# Reading a minibinder's interface with a bacterial RNA ligase domain

The surface this binder covers is made mostly of loops and is rich in arginine. It takes in a long stretch near the target's N-terminus, a separate arginine-bearing loop and the edge of a C-terminal helix. The target is a bacterial RNA ligase domain-containing protein, and the binder is an 85-residue minibinder of strands and helices.

Target sequence: MGWGRARLGARALPSFPEILMKTYPSIGRKIRGRKTKIHRLHLFDKLDGSNLRFEWSRAQGWTRFGTRRQVIDERHTMFGGAMALFESTLAEPIARVAVDQGWDALTAYAEFWGPGSLAGRHDPAAAKHLTLFDIAPHRRGFVGPARFLELFGQLDAPLVPAYLGEHDWTEALVERVRDGALPGVSLEGVVGKGGEGHKVVMAKAKTQAWIDAVLARYGAQEGQRLVAS

Starting binder sequence: SPPLAFEIDLDKEVSNEKADKAIEIFEPKNFVDINFVLKGKTMLGAIDLTEENIDDDMTDEEIKNKKLEAKDKFADFFEDYLRKN

Predicted starting complex, target first:
């Protein structure tokens, strides 16, 4: 059906455009890593909100921020205030760590959430929080869960996610999470992390309570789409 | 392997909300993650495969080729989405 007219095309670029920011990888339900035998993961409470990104360099300080997919600014209707919130909470402690570690630049990843947040939708009137869940120093991959805890584990809630210990990532663990039987899970579930750098591995598990809430709020069709993601 | 960077020249400016909605529809159906910014009539983007789209035995070249295929598929999808919406 493209006969007789030019179609839109996407031209591959030779390098990552400077105007884009490093994205956070999608996390699956199973440990997937091409080269890993890691089965024991550090578990963190999975807060239900929106993944935001904040960029820092030694030369310029905190400069850009965005959603999971888009570089944004203060005019964004839902997230426009997120940089100010970040600057009042997480910005200084992260920058201090970056300077102490000798990093020239990094991207910080935080969950934007509050009362009424569910499946990435938010109550605009509710107070919001930012919870730091990962750091990617430029050209070094991700810091990894052990280093993350060492560097940021002392920050007061809710600035970092609740740490739930190390667990073997098994079907039994996933069922414990599903059943609401793992202490410390707020609602959505857990993220498990292992390794570091370019070889970090991640997995997630969701609770039945979260699934039921999403289906109740958004209906069977839209809710099932959101749950499946 | 790194995300595949790309650009799309558009016939007209597209709102951030419309582009975001199109990508929200496309990503789960195709097991990809798309990062973007709109500059005038140009979308600059980067596309990566989710881990569900990568088998443990895939080579780096196979992964790159899947990203190239996904980029082209997205461009086709996006054109159709914009025509209909």
């Amino acid at each position: 059906m493209g006969w007789g007219r030019a179609r839109l095309g996407a031209r591959a670029l030779p390098s990552f455009p400077e105007i884009l920011m490093k994205t956070y990888p999608s996390i699956g339900r199973k440990i997937r890593g091409r080269k890993t035998k890691i089965h024991r993961l550090h578990l963190f409470d999975k807060l239900d909100g929106s993944n935001l990104r904040f960029e820092w360099s030694r030369a310029q300080g905190w400069t850009r921020f965005g959603t999971r997919r888009q570089v944004i600014d203060e005019r964004h209707t839902m997230f426009g205030g997120a940089m100010a919130l970040f600057e009042s909470t997480l910005a200084e402690p992260i920058a201090r760590v970056a300077v102490d570690q000798g990093w020239d630049a990094l991207t910080a990843y935080a969950e934007f959430w509050g009362p009424g947040s569910l499946a990435g939708r938010h109550d605009p009137a509710a107070a919001k929080h930012l919870t730091l869940f990962d750091i990617a120093p430029h050209r070094r991959g991700f810091v990894g869960p052990a280093r993350f805890l060492e560097l940021f584990g002392q920050l007061d809630a809710p600035l970092v996610p609740a740490y739930l210990g190390e667990h073997d990532w098994t079907e039994a663990l996933v069922e414990r999470v599903r059943d609401g039987a793992l202490p410390g899970v707020s609602l959505e579930g857990v993220v498990g992390k292992g390794g570091e750098g370019h070889k970090v591995v991640m997995a997630k598990a969701k609770t039945q309570a979260w699934i039921d809430a999403v289906l109740a709020r958004y209906g069977a069709q839209e809710g099932q789409r959101l749950v499946a993601s | 392997s790194p995300p595949l960077a790309f650009e799309i020249d558009l016939d007209k400016e597209v709102s951030n909300e419309k582009a975001d909605k199109a990508i929200e529809i496309f990503e789960p159906k195709n097991f990809v993650d798309i990062n973007f910014v709109l500059k005038g009539k140009t979308m600059l983007g980067a596309i990566d495969l989710t881990e569900e789209n990568i088998d443990d035995d895939m080579t780096d070249e196979e992964i790159k080729n899947k990203k190239l295929e996904a980029k082209d598929k997205f461009a086709d999808f996006f054109e159709d989405y914009l025509r209909k919406n």

All structures and binding effects described here are computer predictions, not laboratory measurements. Each design adds one mutation to the baseline, the best binder up to that point.

## 1. E62D

Binder residue E62, in helix 2, has no lasting contact with the target. Shortening it to aspartate is predicted to be helpful, and the mutation enters the baseline.

D62 makes no lasting contact either. Elsewhere, the binder's D20 gains a hydrogen bond to target Q70, while its N16 stops resting against that residue. Any benefit is probably indirect, and the contacts do not explain it.

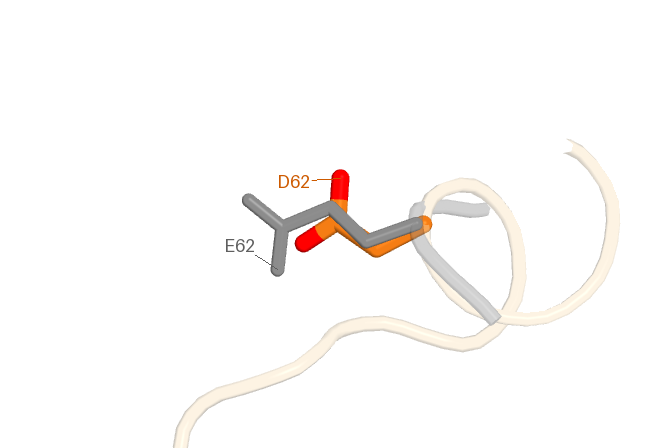
E62D, with no target residue near enough to draw; close-ups show the old side chain in gray, the new one in orange and target residues in blue. Each close-up shows one of several predicted models, with close polar atoms joined by dashes; the discussion ignores those that don't recur across predictions.

## 2. K21I

In helix 1, the binder's K21 lies near target R225, another positive charge. With isoleucine here, predicted binding is much weaker.

No reliable bound arrangement emerges, even though a possible repulsion is gone. Perhaps the β-branched, hydrophobic side chain suits this helical position poorly, but the contacts cannot settle the question.

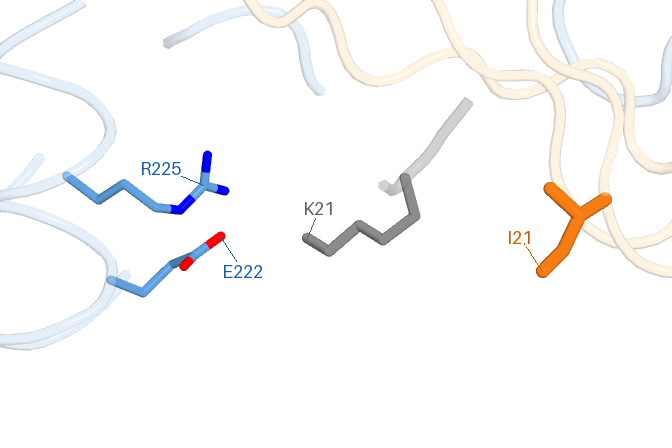
K21I, overlaid on the baseline pose, with target E222 and R225.

## 3. N35D

From strand 2, the binder's N35 touches target L20 and hydrogen-bonds to T23, R53 and the backbone of M21. Changing it to aspartate is predicted to be very harmful.

D35 keeps the bond to T23, forms a salt bridge with R53 and touches R69, but loses L20 and M21. Asparagine can donate a hydrogen bond to a backbone carbonyl, whereas charged aspartate cannot. That ability probably matters more here than a new ion pair.

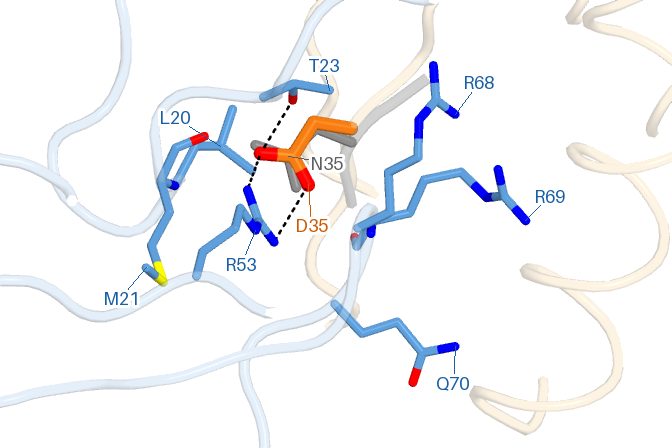
N35D among target L20, M21, T23, R53 and R69.

## 4. I8F

The binder's I8, in strand 1, nestles against target L8 and A10. Phenylalanine in its place gives weaker predicted binding.

The ring contacts target G9 and A10 but not L8, and the binder's E79 also loses its hold on L8. Although binder E7 and K71 gain contact with target R11, the larger side chain seems to spoil the fit around L8.

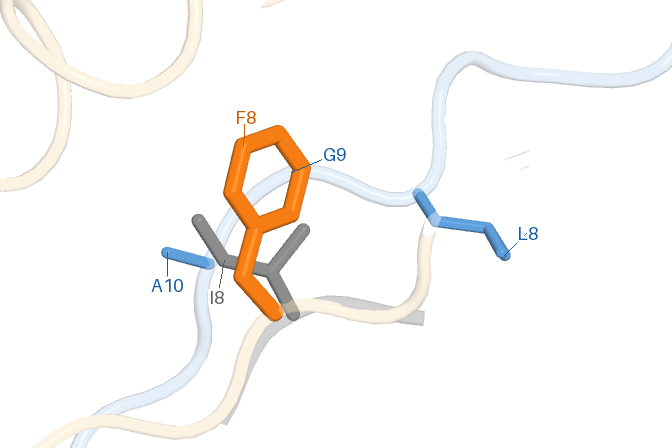
I8F beside target L8, G9 and A10.

## 5. E27R

Binder E27, in helix 1, forms a salt bridge with target R69. Reversing its charge with arginine is predicted to be severely harmful.

The binder can no longer be placed on the target with confidence. A likely cause is that the mutation replaces an attraction with a repulsion, next to the target's R68 and R69.

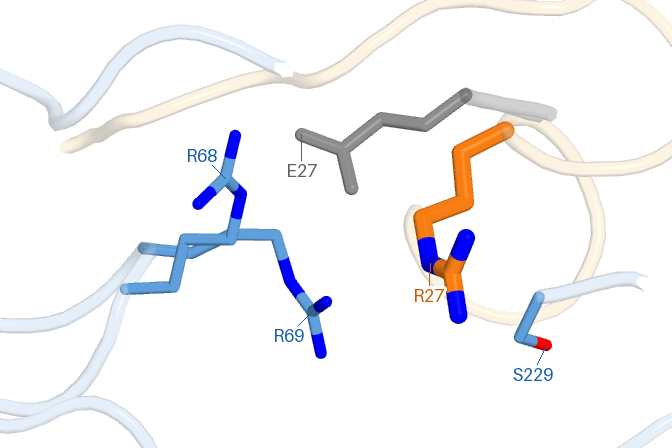
E27R near target R68, R69 and S229.

## 6. A75R

The small binder residue A75, in helix 2, sits against target G9. When it becomes arginine, predicted binding is far weaker.

This design has no dependable docked structure. Alanine facing glycine suggests a close approach with little room for a long side chain, and extra positive charge may be unwelcome beside an arginine-rich loop.

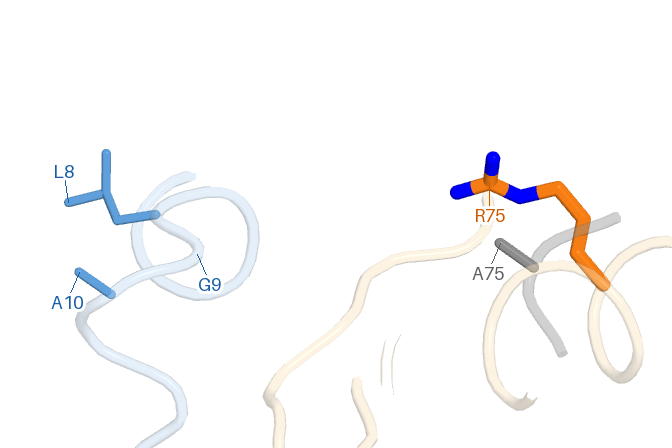
A75R facing target L8, G9 and A10.

## 7. K71M

Also in helix 2, the binder's K71 touches target A10 and A12 and hydrogen-bonds to the A10 backbone. Methionine here is predicted to be helpful, so it joins E62D in the baseline.

M71 gives up the hydrogen bond and lies against target R11 and A12. Elsewhere, binder N16 replaces D20 as the hydrogen-bond partner of target Q70, and binder A75 loses contact with target G9. Methionine plausibly keeps lysine's reach while removing a positive charge near R11.

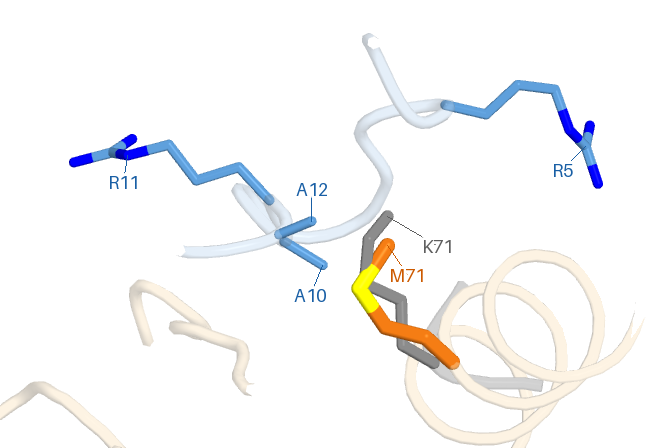
K71M with target R5, A10, R11 and A12.

## 8. D20G

The binder's D20, in helix 1, pairs its negative charge with target R69. Predicted binding is weaker after mutation to glycine.

G20 makes no persistent contact, and the binder's N16 loses its hydrogen bond to target Q70. The missing salt bridge is the simplest explanation, though glycine may also loosen the helix.

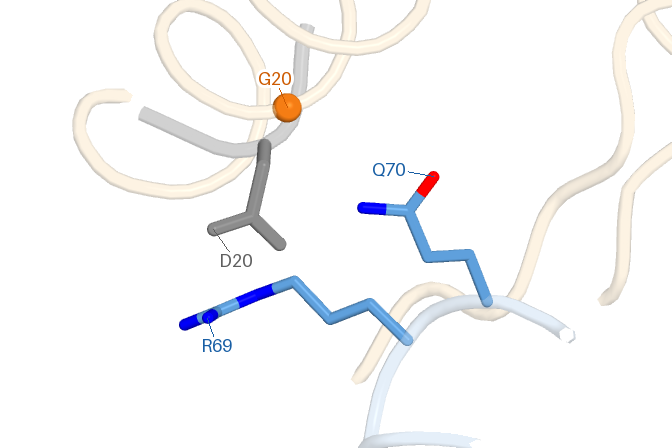
D20G next to target R69 and Q70.

## 9. D33Q

In strand 2, binder D33 touches target P25 and S26, hydrogen-bonds to the side chain and backbone of S26, and forms a salt bridge with R68. Glutamine is predicted to be harmless but brings no gain, so the baseline keeps D33.

Q33 rests against S26 and R68 without those polar bonds. A new hydrogen bond from the backbone of binder E51 to target S26 may help compensate.

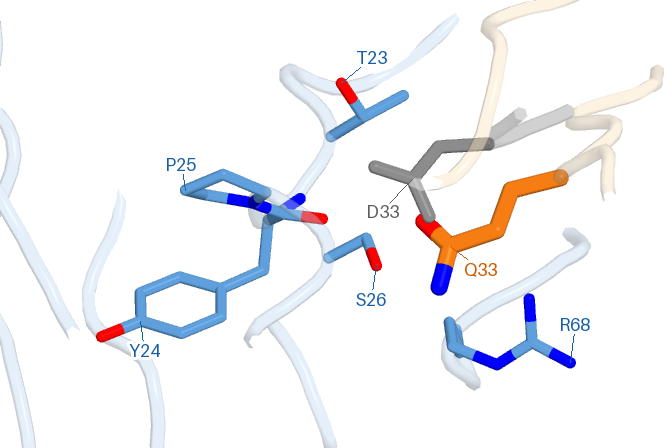
D33Q with target P25, S26 and R68.

## 10. D55E

Binder D55 lies in a loop and only grazes target G33. Lengthening it to glutamate leaves predicted binding about the same, and the mutation is not kept.

E55 just brushes target R32. With the charge preserved and so little contact either way, the extra length probably has little to act on.

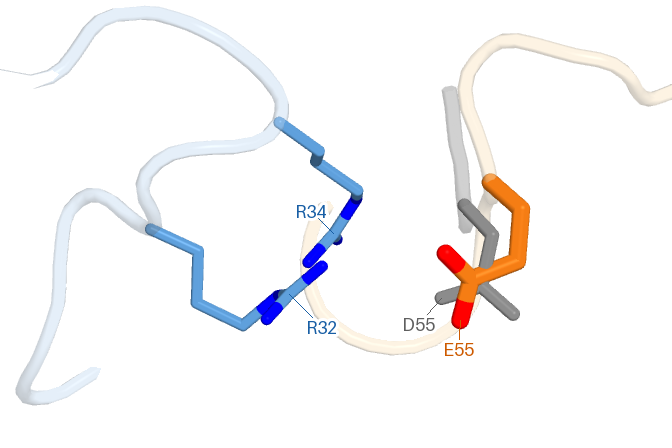
D55E near target R32 and R34.

## 11. L4Y

The binder's L4, in strand 1, makes only glancing contact with target A12. A tyrosine at this position is predicted to do considerable harm.

Y4 settles against A12, but binder M71 loses its own contact there. Binder N16 and D56 also lose links to target Q70 and G33, respectively. The bulky ring may crowd out M71 and disturb the wider fit.

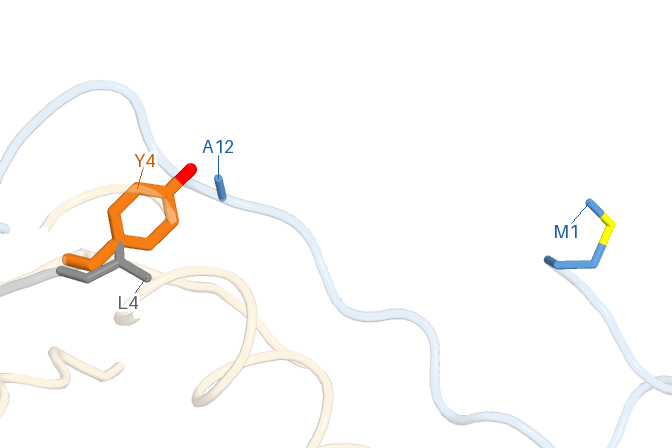
L4Y with target M1 and A12.

## 12. A5E

Binder A5 joins strand 1 to target L13 through a hydrogen bond between their backbones, and it also touches L13 and P17. With glutamate, predicted binding becomes much weaker.

The prediction yields no trustworthy complex. Glutamate could in principle make the same backbone bond, so the likelier problem is a longer, charged side chain in a snug hydrophobic site.

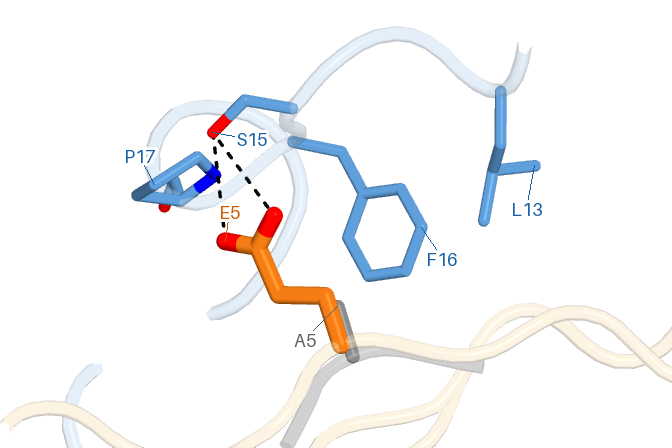
A5E among target L13, S15, F16 and P17.

## 13. I34E

In strand 2, the binder's I34 has only marginal contact with target R69. Substituting glutamate is predicted to be highly harmful.

The binder shifts on the target, and the backbone of E34 hydrogen-bonds to target T23. Binder E27 loses its salt bridge with target R69, and binder D33 its bond to the target's S26 backbone. Isoleucine may support the binder's own core, holding these neighbors in position.

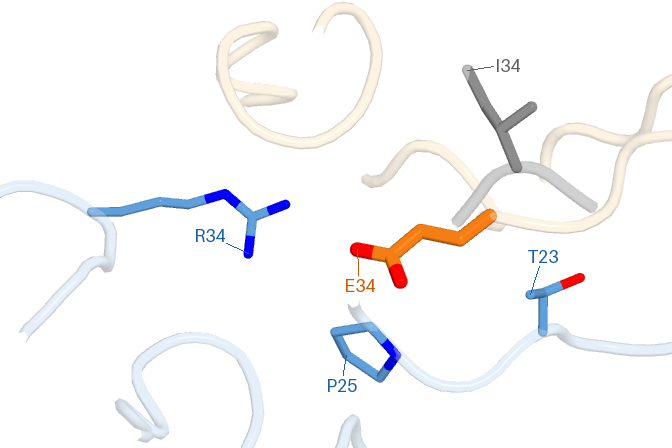
I34E, with the two binders superimposed, near target T23, P25 and R34.

## 14. V37A

Binder V37, further along strand 2, leans on target I19 and L20. Trimming it to alanine makes predicted binding stronger, and the baseline now carries E62D, K71M and V37A.

A37 touches only I19, which binder K39 no longer reaches. Meanwhile, binder D56 gains a hydrogen bond to the backbone of target K35. A smaller side chain may let the binder seat more comfortably, though the local contacts alone do not account for the gain.

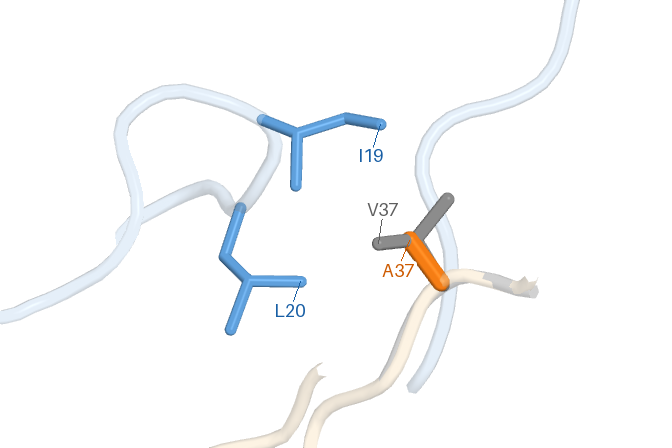
V37A against target I19 and L20.

## 15. I8E

The binder's I8 still contacts target L8 and A10 in this baseline. Glutamate here is predicted to be very harmful.

No convincing binding mode is found, presumably because a charge is poorly accommodated in this nonpolar patch. Together with I8F, this suggests that the position needs both hydrophobicity and the right shape.

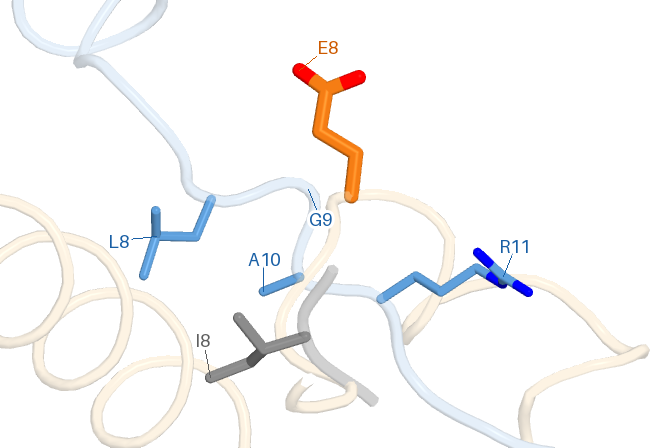
I8E, overlaid on the baseline pose, with target L8, G9, A10 and R11.

## 16. D33Q

This mutation returns with V37A in place, where binder D33 still engages target P25, S26 and R68. Predicted binding is essentially unchanged, and aspartate stays.

This time Q33 touches S26 and hydrogen-bonds to the backbone of target Y24. The backbone of binder E51 again bonds to target S26, suggesting that this region can trade one set of polar contacts for another.

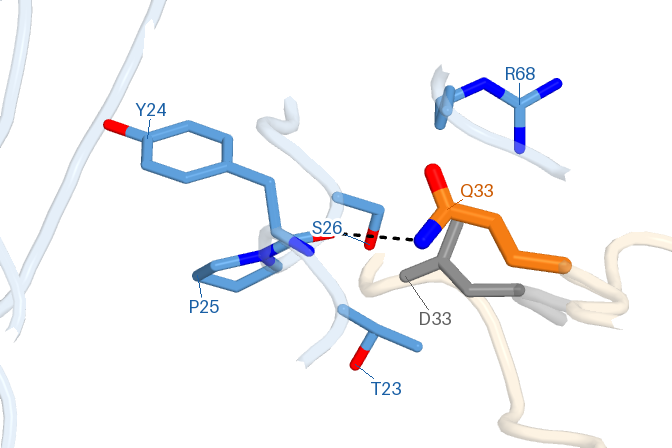
D33Q with target Y24, P25, S26 and R68.

## 17. D55E

In the current baseline, the binder's loop residue D55 has no consistent target partner. Glutamate is predicted to be harmless, with no benefit, and is not adopted.

E55 skims target R34, and binder E24 gains a salt bridge with target R225. As before, position 55 seems too peripheral for length to matter.

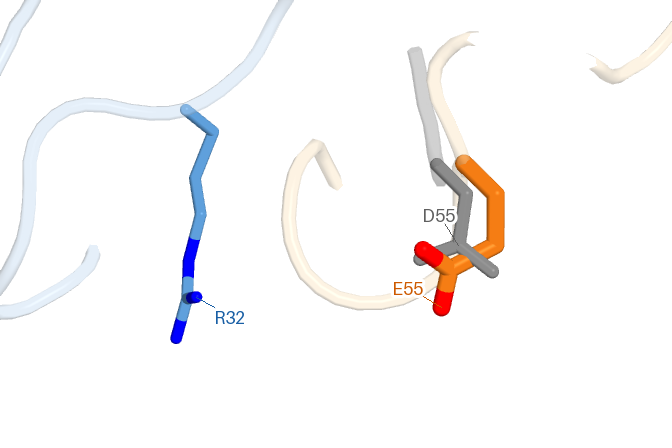
D55E near target R32.

## The best design

The best binder is design 14, which combines E62D, K71M and V37A. Its predicted binding is far stronger than that of the starting binder, and its interface is modelled with confidence.

Final binder sequence: SPPLAFEIDLDKEVSNEKADKAIEIFEPKNFVDINFALKGKTMLGAIDLTEENIDDDMTDEDIKNKKLEAMDKFADFFEDYLRKN

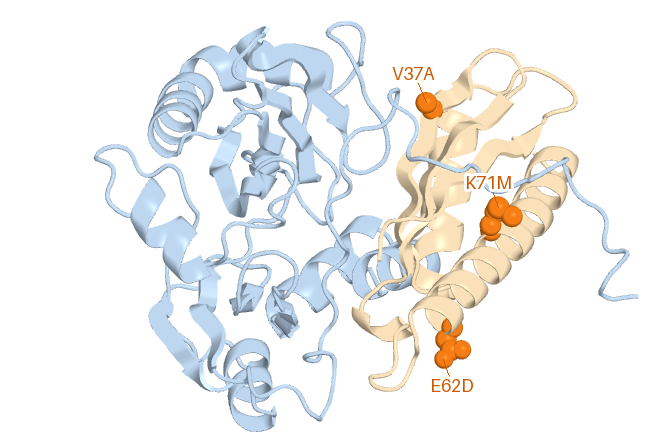
The final complex, with the target in pale blue, the binder in pale orange and the mutated side chains as orange spheres.

## What this target wants from a binder

Along the target's N-terminal loop, the predictions favor backbone pairing and well-fitted nonpolar side chains. Binder A5 and E7 pair with target L13 and R11, while binder I8 covers target L8 and A10. Alanine suits binder positions 5, 37 and 75, and methionine does better than lysine at 71.

Around target R69, the predictions favor acidic residues at binder positions 20 and 27, alongside the backbone bond from binder F36. Negative charge is not welcome everywhere, however: position 35 prefers asparagine, probably for its bond to the target's M21 backbone. Binder position 33 accepts aspartate or glutamine, position 55 takes either acid, and position 62 prefers aspartate for unclear reasons.

The predictions argue against aromatic bulk at binder positions 4 and 8, glutamate at 5, 8 and 34, arginine at 27 and 75, glycine at 20 and isoleucine at 21. Even residues with little target contact, such as the binder's L4 and I34, appear worth preserving.